Single-round edits to a minibinder against an SCP2 domain-containing protein

The target was an SCP2 domain-containing protein from Actinomycetes.

Target sequence: MTSPIFFSPSWAEAVGKALEAGPDEATLAGKLPEYWDFCNLIRYTYRSSWALGVRDLPAELGGGERYLVVAWGDGHVTDCRIVDGSETADATYVLAADFRDWKALHEGYDALRTVMYRKLLLERGDLLEFFKAIYFFVESLALIAKVPTSFPANAEALAPT

Starting binder sequence: SVEQLDQLLEKAADILIEAIQGGQNAKKAIEEFLKVVEEMVEEADEEEKEAIEEIKRELKEIIEEGKKKGMPELEILALMQGVVVEPLDENQ

Backbone model:
Amino acid sequence: MTSPIFFSPSWAEAVGKALEAGPDEATLAGKLPEYWDFCNLIRYTYRSSWALGVRDLPAELGGGERYLVVAWGDGHVTDCRIVDGSETADATYVLAADFRDWKALHEGYDALRTVMYRKLLLERGDLLEFFKAIYFFVESLALIAKVPTSFPANAEALAPT
Amino acid sequence: SVEQLDQLLEKAADILIEAIQGGQNAKKAIEEFLKVVEEMVEEADEEEKEAIEEIKRELKEIIEEGKKKGMPELEILALMQGVVVEPLDENQ
Repeated sequence: MTSPIFFSPSWAEAVGKALEAGPDEATLAGKLPEYWDFCNLIRYTYRSSWALGVRDLPAELGGGERYLVVAWGDGHVTDCRIVDGSETADATYVLAADFRDWKALHEGYDALRTVMYRKLLLERGDLLEFFKAIYFFVESLALIAKVPTSFPANAEALAPT
Repeated sequence: SVEQLDQLLEKAADILIEAIQGGQNAKKAIEEFLKVVEEMVEEADEEEKEAIEEIKRELKEIIEEGKKKGMPELEILALMQGVVVEPLDENQ
């Protein structure tokens, strides 16, 4: 069994399952209970949605940019799918990062630093309102980063051979 | 200069990140962050000082309004992180 290809529909399905499951015990042990209580308060009251974009996709992945839409309802993931930029109009917040920054996330780069250093940049939405939920967002981004993911090695590996 | 302001703001962001990841409670993190920004004002040159003073003013407003509204301290801290990022996004 191989990991889903980065930003493919099957990758979005795996992402949705990881987000629904939430942090594992090791992750929960790493911060104060009040931090997780706050994240859970946000999770179960959150009504906003995200469109998380990747820029500069390698040609092997179709090039250009693509978006992962994530929506929440009553603490559950109600939408988690790959769309192009024309389908992001209803997302509350649109953020995007270069392919290299997404790859760094999957290699262990810190999720909060990714946002604070503008690697993942808010392109649409009220910045301060977005930040009210930043810890819930960052823990979600960390879960996405842990999804086993296949990155193309070369164009021939992706082409029908 | 713009490069110096970015370096100061990244230092401030590092302190917030380290407080959260190190398990500091939110109240202490808020206090330490504001203290760092006050120190940055004192160390800034003329060009940077006005921008950092404006950030300090916004942080104090967020803390004051958040406490007045009974906002959770973690939410206040989260908004302070947004205030730090906002000038970096507008750095054009």

All structures and binding outcomes described here were computed, not measured.

Taken as a whole, the D6S+E75Y+Q81N variant was predicted to bind less tightly than the starting design, which remained the incumbent. In binder helix 4, Gln81 had lain against target Met116, Phe131 and Tyr135 and hydrogen-bonded to Tyr135. The shorter Asn81 lost Tyr135 altogether, a plausible cause. Binder Tyr75 added target Lys132 to its Phe38 contact, and position 6 had no steady partner before or after.

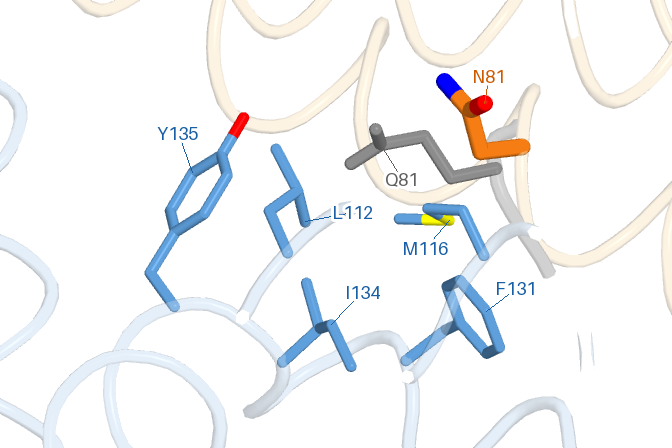
Q81N beside target Met116, Phe131 and Tyr135, with the old side chain gray, the new one orange and target residues blue. Only one of the repeated predictions is pictured each time, with dashes for its possible hydrogen bonds; only those that persist from model to model count as bonds in the text.

One would expect the Q21R+L79I+E86Q variant to bind about as tightly as the incumbent, which was kept. In binder helix 1, Arg21 gave up the hydrogen bonds from Gln21 to target Asp110 and Arg113, suggesting that they were dispensable. In helix 4, Ile79 lost target Leu128 while Gln86 picked it up.

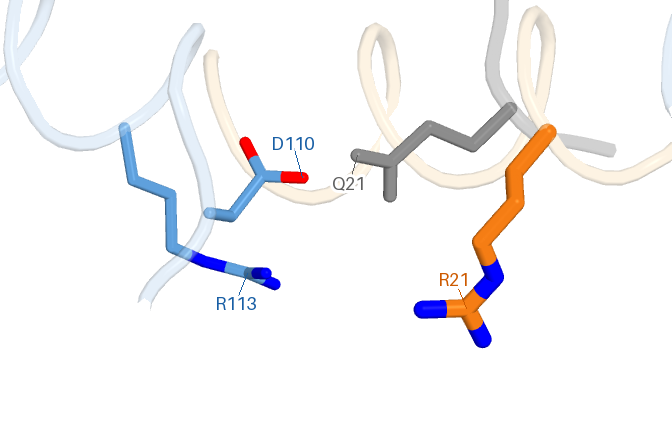
Q21R with target Asp110 and Arg113.

Following L74V+L79F+D89L, the modelled complex was much less stable, and the edits were dropped. Binder Val74 still met target Tyr35, Phe38 and Tyr135 and added Glu34, while Leu89 settled against target Arg118 and Leu127. Binder Phe79 lost target Leu128, and binder Pro72 lost Phe38. These modest changes did not explain so large a decline.

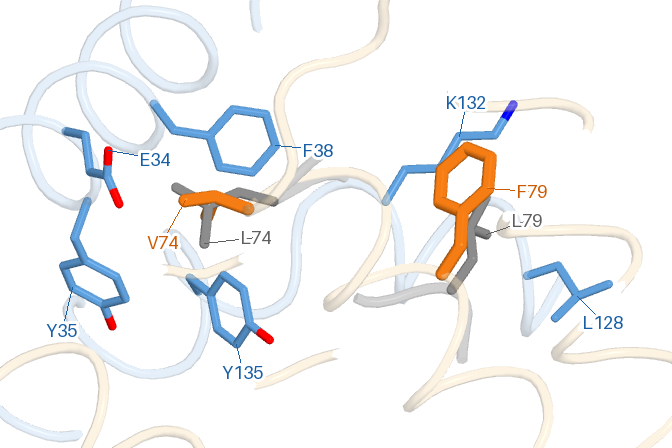
L74V and L79F with target Tyr35, Phe38, Leu128, Lys132 and Tyr135.

L74P+E75K was predicted to strongly disfavor complex formation and was discarded. Binder Leu74 had sat among the rings of target Tyr35, Phe38 and Tyr135, but Pro74 no longer reached Tyr35. Proline also lacks a backbone NH and may have disturbed this end of helix 4. Binder Lys75 kept its Phe38 contact but brought a positive charge near target Lys132.

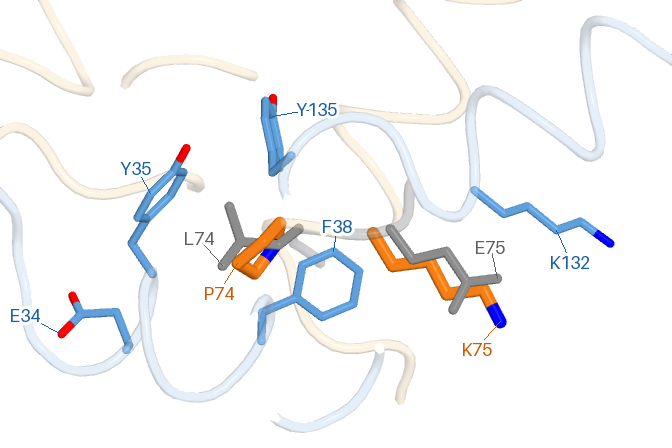
L74P and E75K with target Tyr35, Phe38, Lys132 and Tyr135.

Checked in silico, E10D+L74Y looked like an even trade, and the incumbent stood. Binder Asp10 rested against target Tyr117 as Glu10 had. Binder Tyr74 kept the aromatic partners of Leu74 and added target Glu34, so the site apparently had room for a ring, without evident benefit.

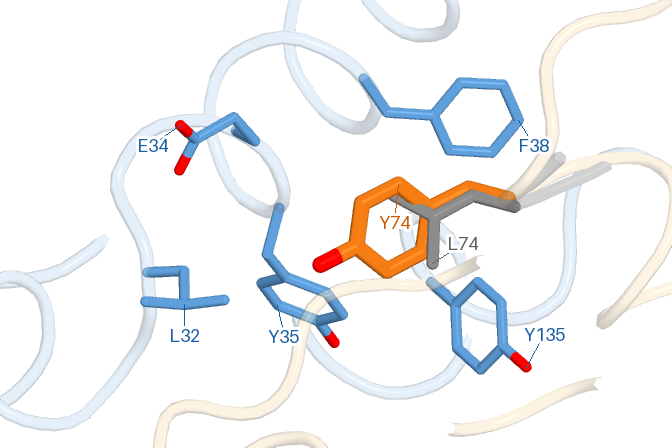
L74Y with target Glu34, Tyr35, Phe38 and Tyr135.

The predicted binding of Q21Y+V85L was judged about equivalent to the incumbent's, and the variant was not adopted. Binder Tyr21 traded the hydrogen bonds of Gln21 for contact with target Lys31. Binder Leu85 kept target Phe131 but exchanged Met116 and Leu127 for Arg118, which also formed a salt bridge with binder Asp6. Gains and losses may have offset each other.

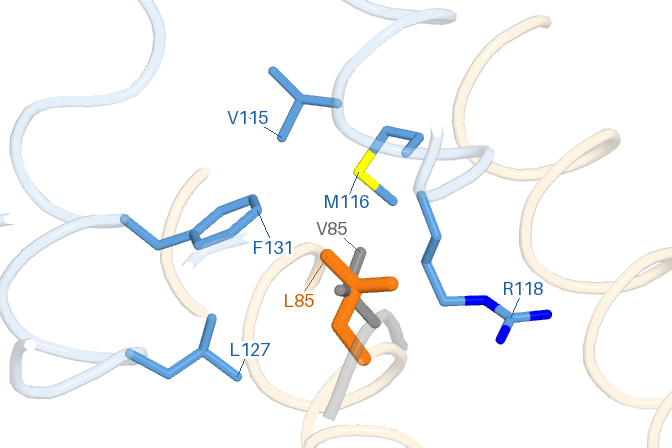
V85L with target Met116, Arg118, Leu127 and Phe131.

Taken as a whole, the A26L+Q81E variant was predicted to bind more tightly and became the incumbent. Binder Glu81 kept the reach of glutamine and all its contacts, and its carboxylate may have been a better hydrogen-bond acceptor for target Tyr135. Leu26, in binder helix 2, only grazed target Leu32 and Glu34. Helix 1 gained contacts from Leu9 to target Tyr117 and from Leu16 to target Met116, plus a backbone hydrogen bond from Ile20 to target Leu32. Neither edit was tested alone.

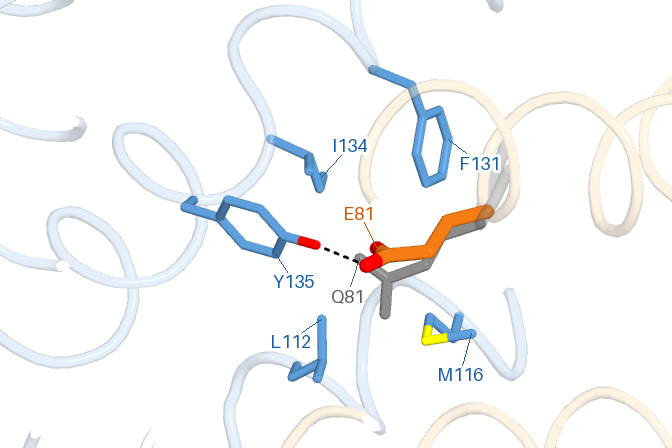
Q81E with target Met116, Phe131 and Tyr135.

One would expect the A13Y+L26Y+A78M variant to bind far more weakly than the incumbent, which was retained. Each edit enlarged a side chain. Binder Tyr13 moved from target Arg113 to Met116 and Tyr117, and Tyr26 leaned on target Leu32 and Glu34. Met78, in helix 4, spread beyond target Tyr135 to Phe38, Lys132 and Ile134. The backbone hydrogen bond of binder Ile20 disappeared, suggesting that the added bulk kept the binder from seating closely.

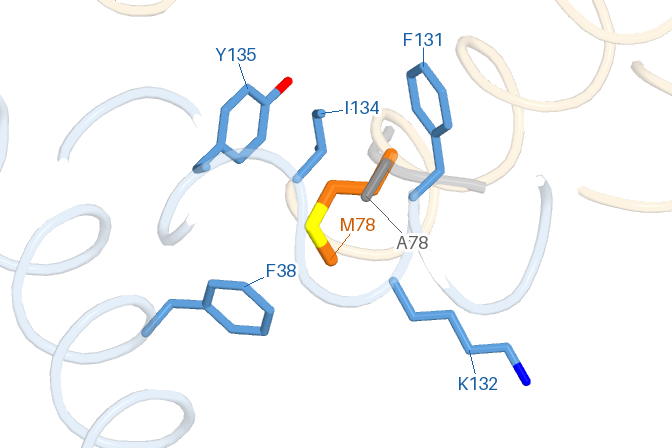
A78M with target Phe38, Lys132, Ile134 and Tyr135.

Following A78I+L79P, the modelled complex was far less stable, and the incumbent stayed. Binder Ala78 and Leu79 had touched target Tyr135 and Lys132, respectively, but the variant could not be placed reliably, so its contacts were unknown. A branched side chain in a tight space and a proline within helix 4 were both plausible causes.

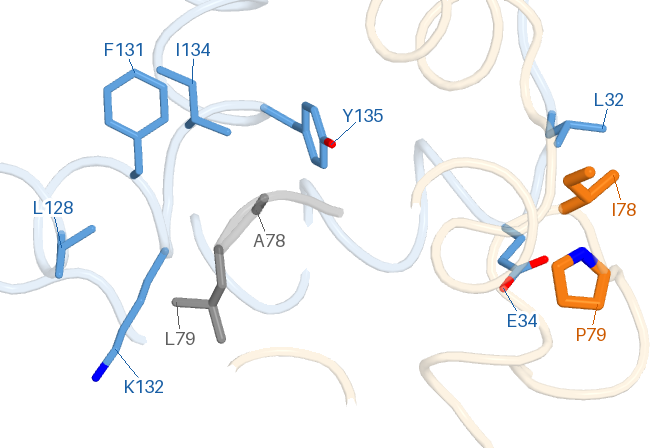
A78I and L79P, laid onto the earlier design's pose, with target Leu128, Lys132 and Tyr135.

A13T+E81K+G82W was predicted to strongly disfavor complex formation and was set aside. Again, no trustworthy binding arrangement emerged. Binder Lys81 could not accept a hydrogen bond from target Tyr135, and Trp82 put a large ring where glycine had skimmed target Leu127, Leu128 and Phe131. Thr13 added branching where alanine had met target Arg113. Any of these could have contributed.

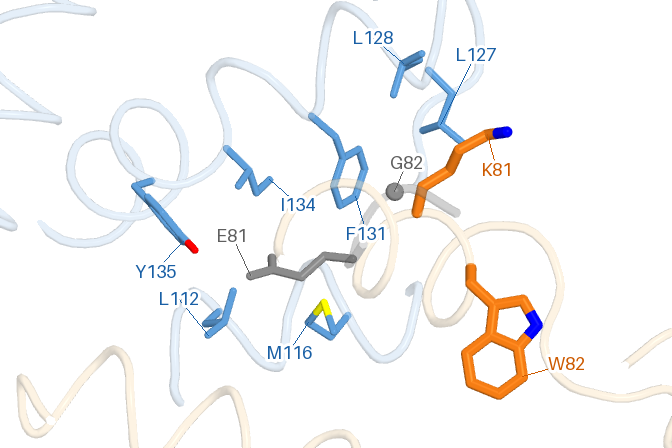
E81K and G82W with target Leu127, Leu128, Phe131 and Tyr135.

Checked in silico, D14N+I17Q+E86K looked like an upgrade, and it became the incumbent. Binder Asp14 had formed a salt bridge with target Arg113. Asn14 hydrogen-bonded to that arginine instead, while binder Glu10 took up the salt bridge and hydrogen-bonded to target Tyr117. Binder Gln17 gave up isoleucine's packing against target Leu112 and Arg113, and Lys86 kept target Leu128 but not Leu127. The rearranged polar contacts may have outweighed the lost hydrophobic ones, though no single edit could be credited.

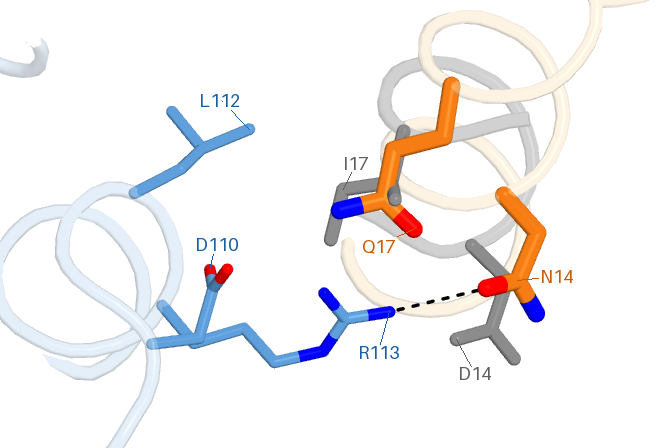
I17Q and D14N with target Asp110, Leu112 and Arg113.

The predicted binding of L16V+Q24L was judged about equal to that of the incumbent, which was kept. Binder Val16 held target Tyr135 and added Leu112, while loop position 24 had no steady partner in either form. Binder Gln17 gained a hydrogen bond to target Asp110 and binder Asp6 lost its salt bridge to Arg118, changes that perhaps cancelled.

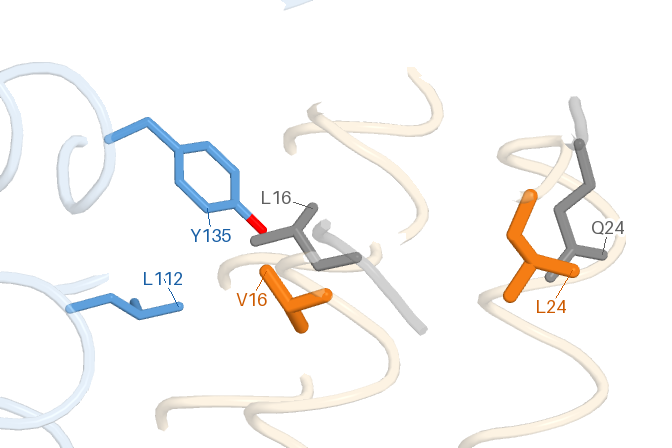
L16V and Q24L with target Leu112 and Tyr135.

Taken as a whole, the L16M+Q17Y+L74I variant was predicted to bind less tightly and was dropped. Binder Tyr17 hydrogen-bonded to target Asp110 and lay against Leu112 and Arg113. However, binder Met16 only brushed target Tyr135, Ile74 lost target Tyr35, and Ala78 lost its backbone hydrogen bond to Tyr135. A looser fit at these aromatic residues may have cost more than Tyr17 supplied.

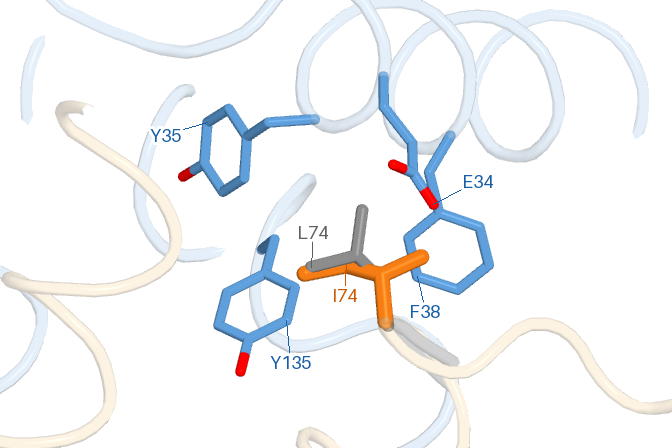
L74I with target Tyr35, Phe38 and Tyr135.

One would expect the A78S+Q92M variant to bind more weakly than the incumbent, which stood. Binder Ser78 preserved both the packing and the backbone hydrogen bond with target Tyr135, and the terminal Met92 made firmer contact with target Leu121. The contacts did not explain the decline, although partly burying a serine hydroxyl could have carried a cost.

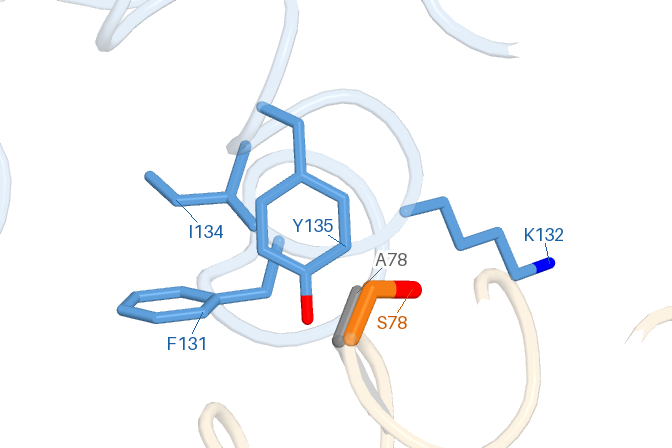
A78S with target Phe131, Lys132, Ile134 and Tyr135.

Following L26F+L74F+E75R, the modelled complex was much less stable, and the edits were discarded. Binder Phe26 lost target Glu34, Phe74 lost target Tyr35, and Arg75 left target Phe38 for the like-charged Lys132. Binder Pro72 also lost Phe38. Because tyrosine had been tolerated at position 74, ring size alone was an unlikely cause, and the broader retreat from this target helix seemed more plausible.

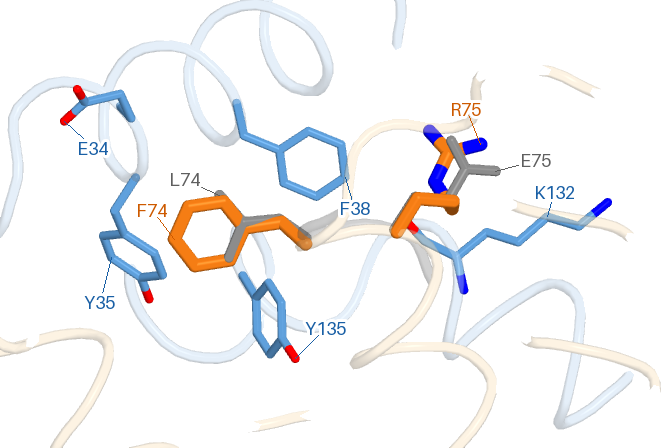
L74F and E75R with target Glu34, Tyr35, Phe38 and Lys132.

E10N+V83L was predicted to strongly disfavor complex formation and was not carried forward. Binder Asn10 made neither the salt bridge to target Arg113 nor the hydrogen bond to Tyr117, and Leu83 lost valine's light contact with target Leu128. The binder shifted, losing the Asp6 salt bridge and the Ile20 backbone hydrogen bond. Together with the tolerance of Asp10 in the starting design, this suggested a role for negative charge at position 10, though V83L was not excluded.

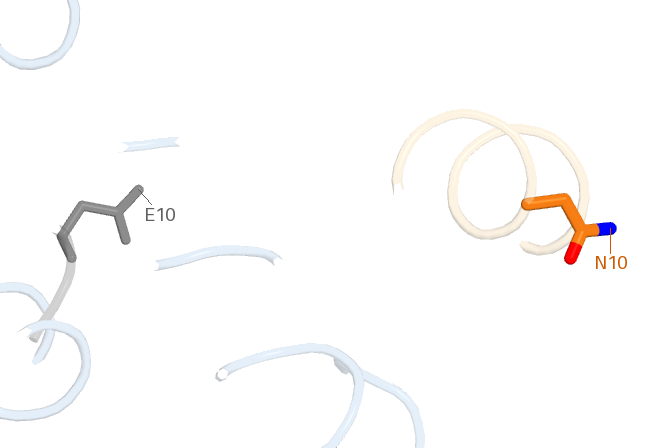
E10N, with the old binder laid onto the new pose and no target residue near enough to draw.

Checked in silico, L9A+L16V+L88I looked like neither an upgrade nor a downgrade, and the incumbent remained. Binder Ala9 still touched target Met116, Val16 again added target Leu112, and Ile88 lost target Arg118. Binder Gln17 gained a hydrogen bond to target Arg113 as Ala78 lost its bond to Tyr135. The edited positions apparently tolerated these small hydrophobic exchanges.

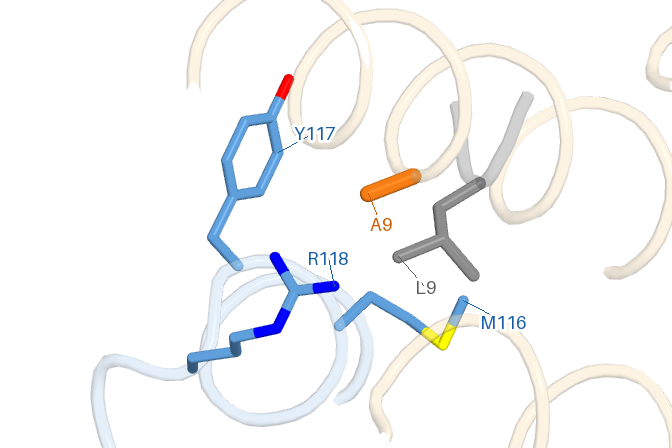
L9A with target Met116, Tyr117 and Arg118.

The best design overall carried A26L+Q81E from step 7 and D14N+I17Q+E86K from step 11. It was predicted to bind better than the starting design, with a confidently modelled interface.

Final binder sequence: SVEQLDQLLEKAANILQEAIQGGQNLKKAIEEFLKVVEEMVEEADEEEKEAIEEIKRELKEIIEEGKKKGMPELEILALMEGVVVKPLDENQ

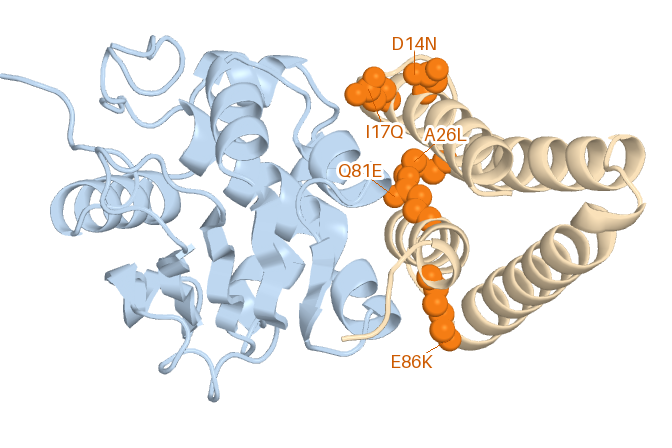
The final complex, with the target pale blue, the binder pale orange and side chains that differ from the start as orange spheres.

The predictions favored a binder whose helix 4 fitted closely against target Tyr35, Phe38, Phe131 and Tyr135. At binder position 74, they favored leucine, or tyrosine, spanning Tyr35, Phe38 and Tyr135. Alanine suited position 78, and glutamate at 81 had the length and chemistry to accept a hydrogen bond from Tyr135. Valine or leucine at 85 covered Phe131. In helix 1, the predictions favored an acidic residue at 10 and a polar one at 14, facing target Arg113 and Tyr117, with aliphatic residues at 9 and 16 and the backbone of Ile20 bonded to target Leu32. Position 21 was permissive.

The predictions disfavored variants with proline in helix 4, larger side chains at binder positions 13, 78 or 82, serine at 78, asparagine at 10, asparagine or lysine at 81, or a positive charge at 75. Each preference was inferred from combined edits, but across them a close fit appeared to matter more than added bulk.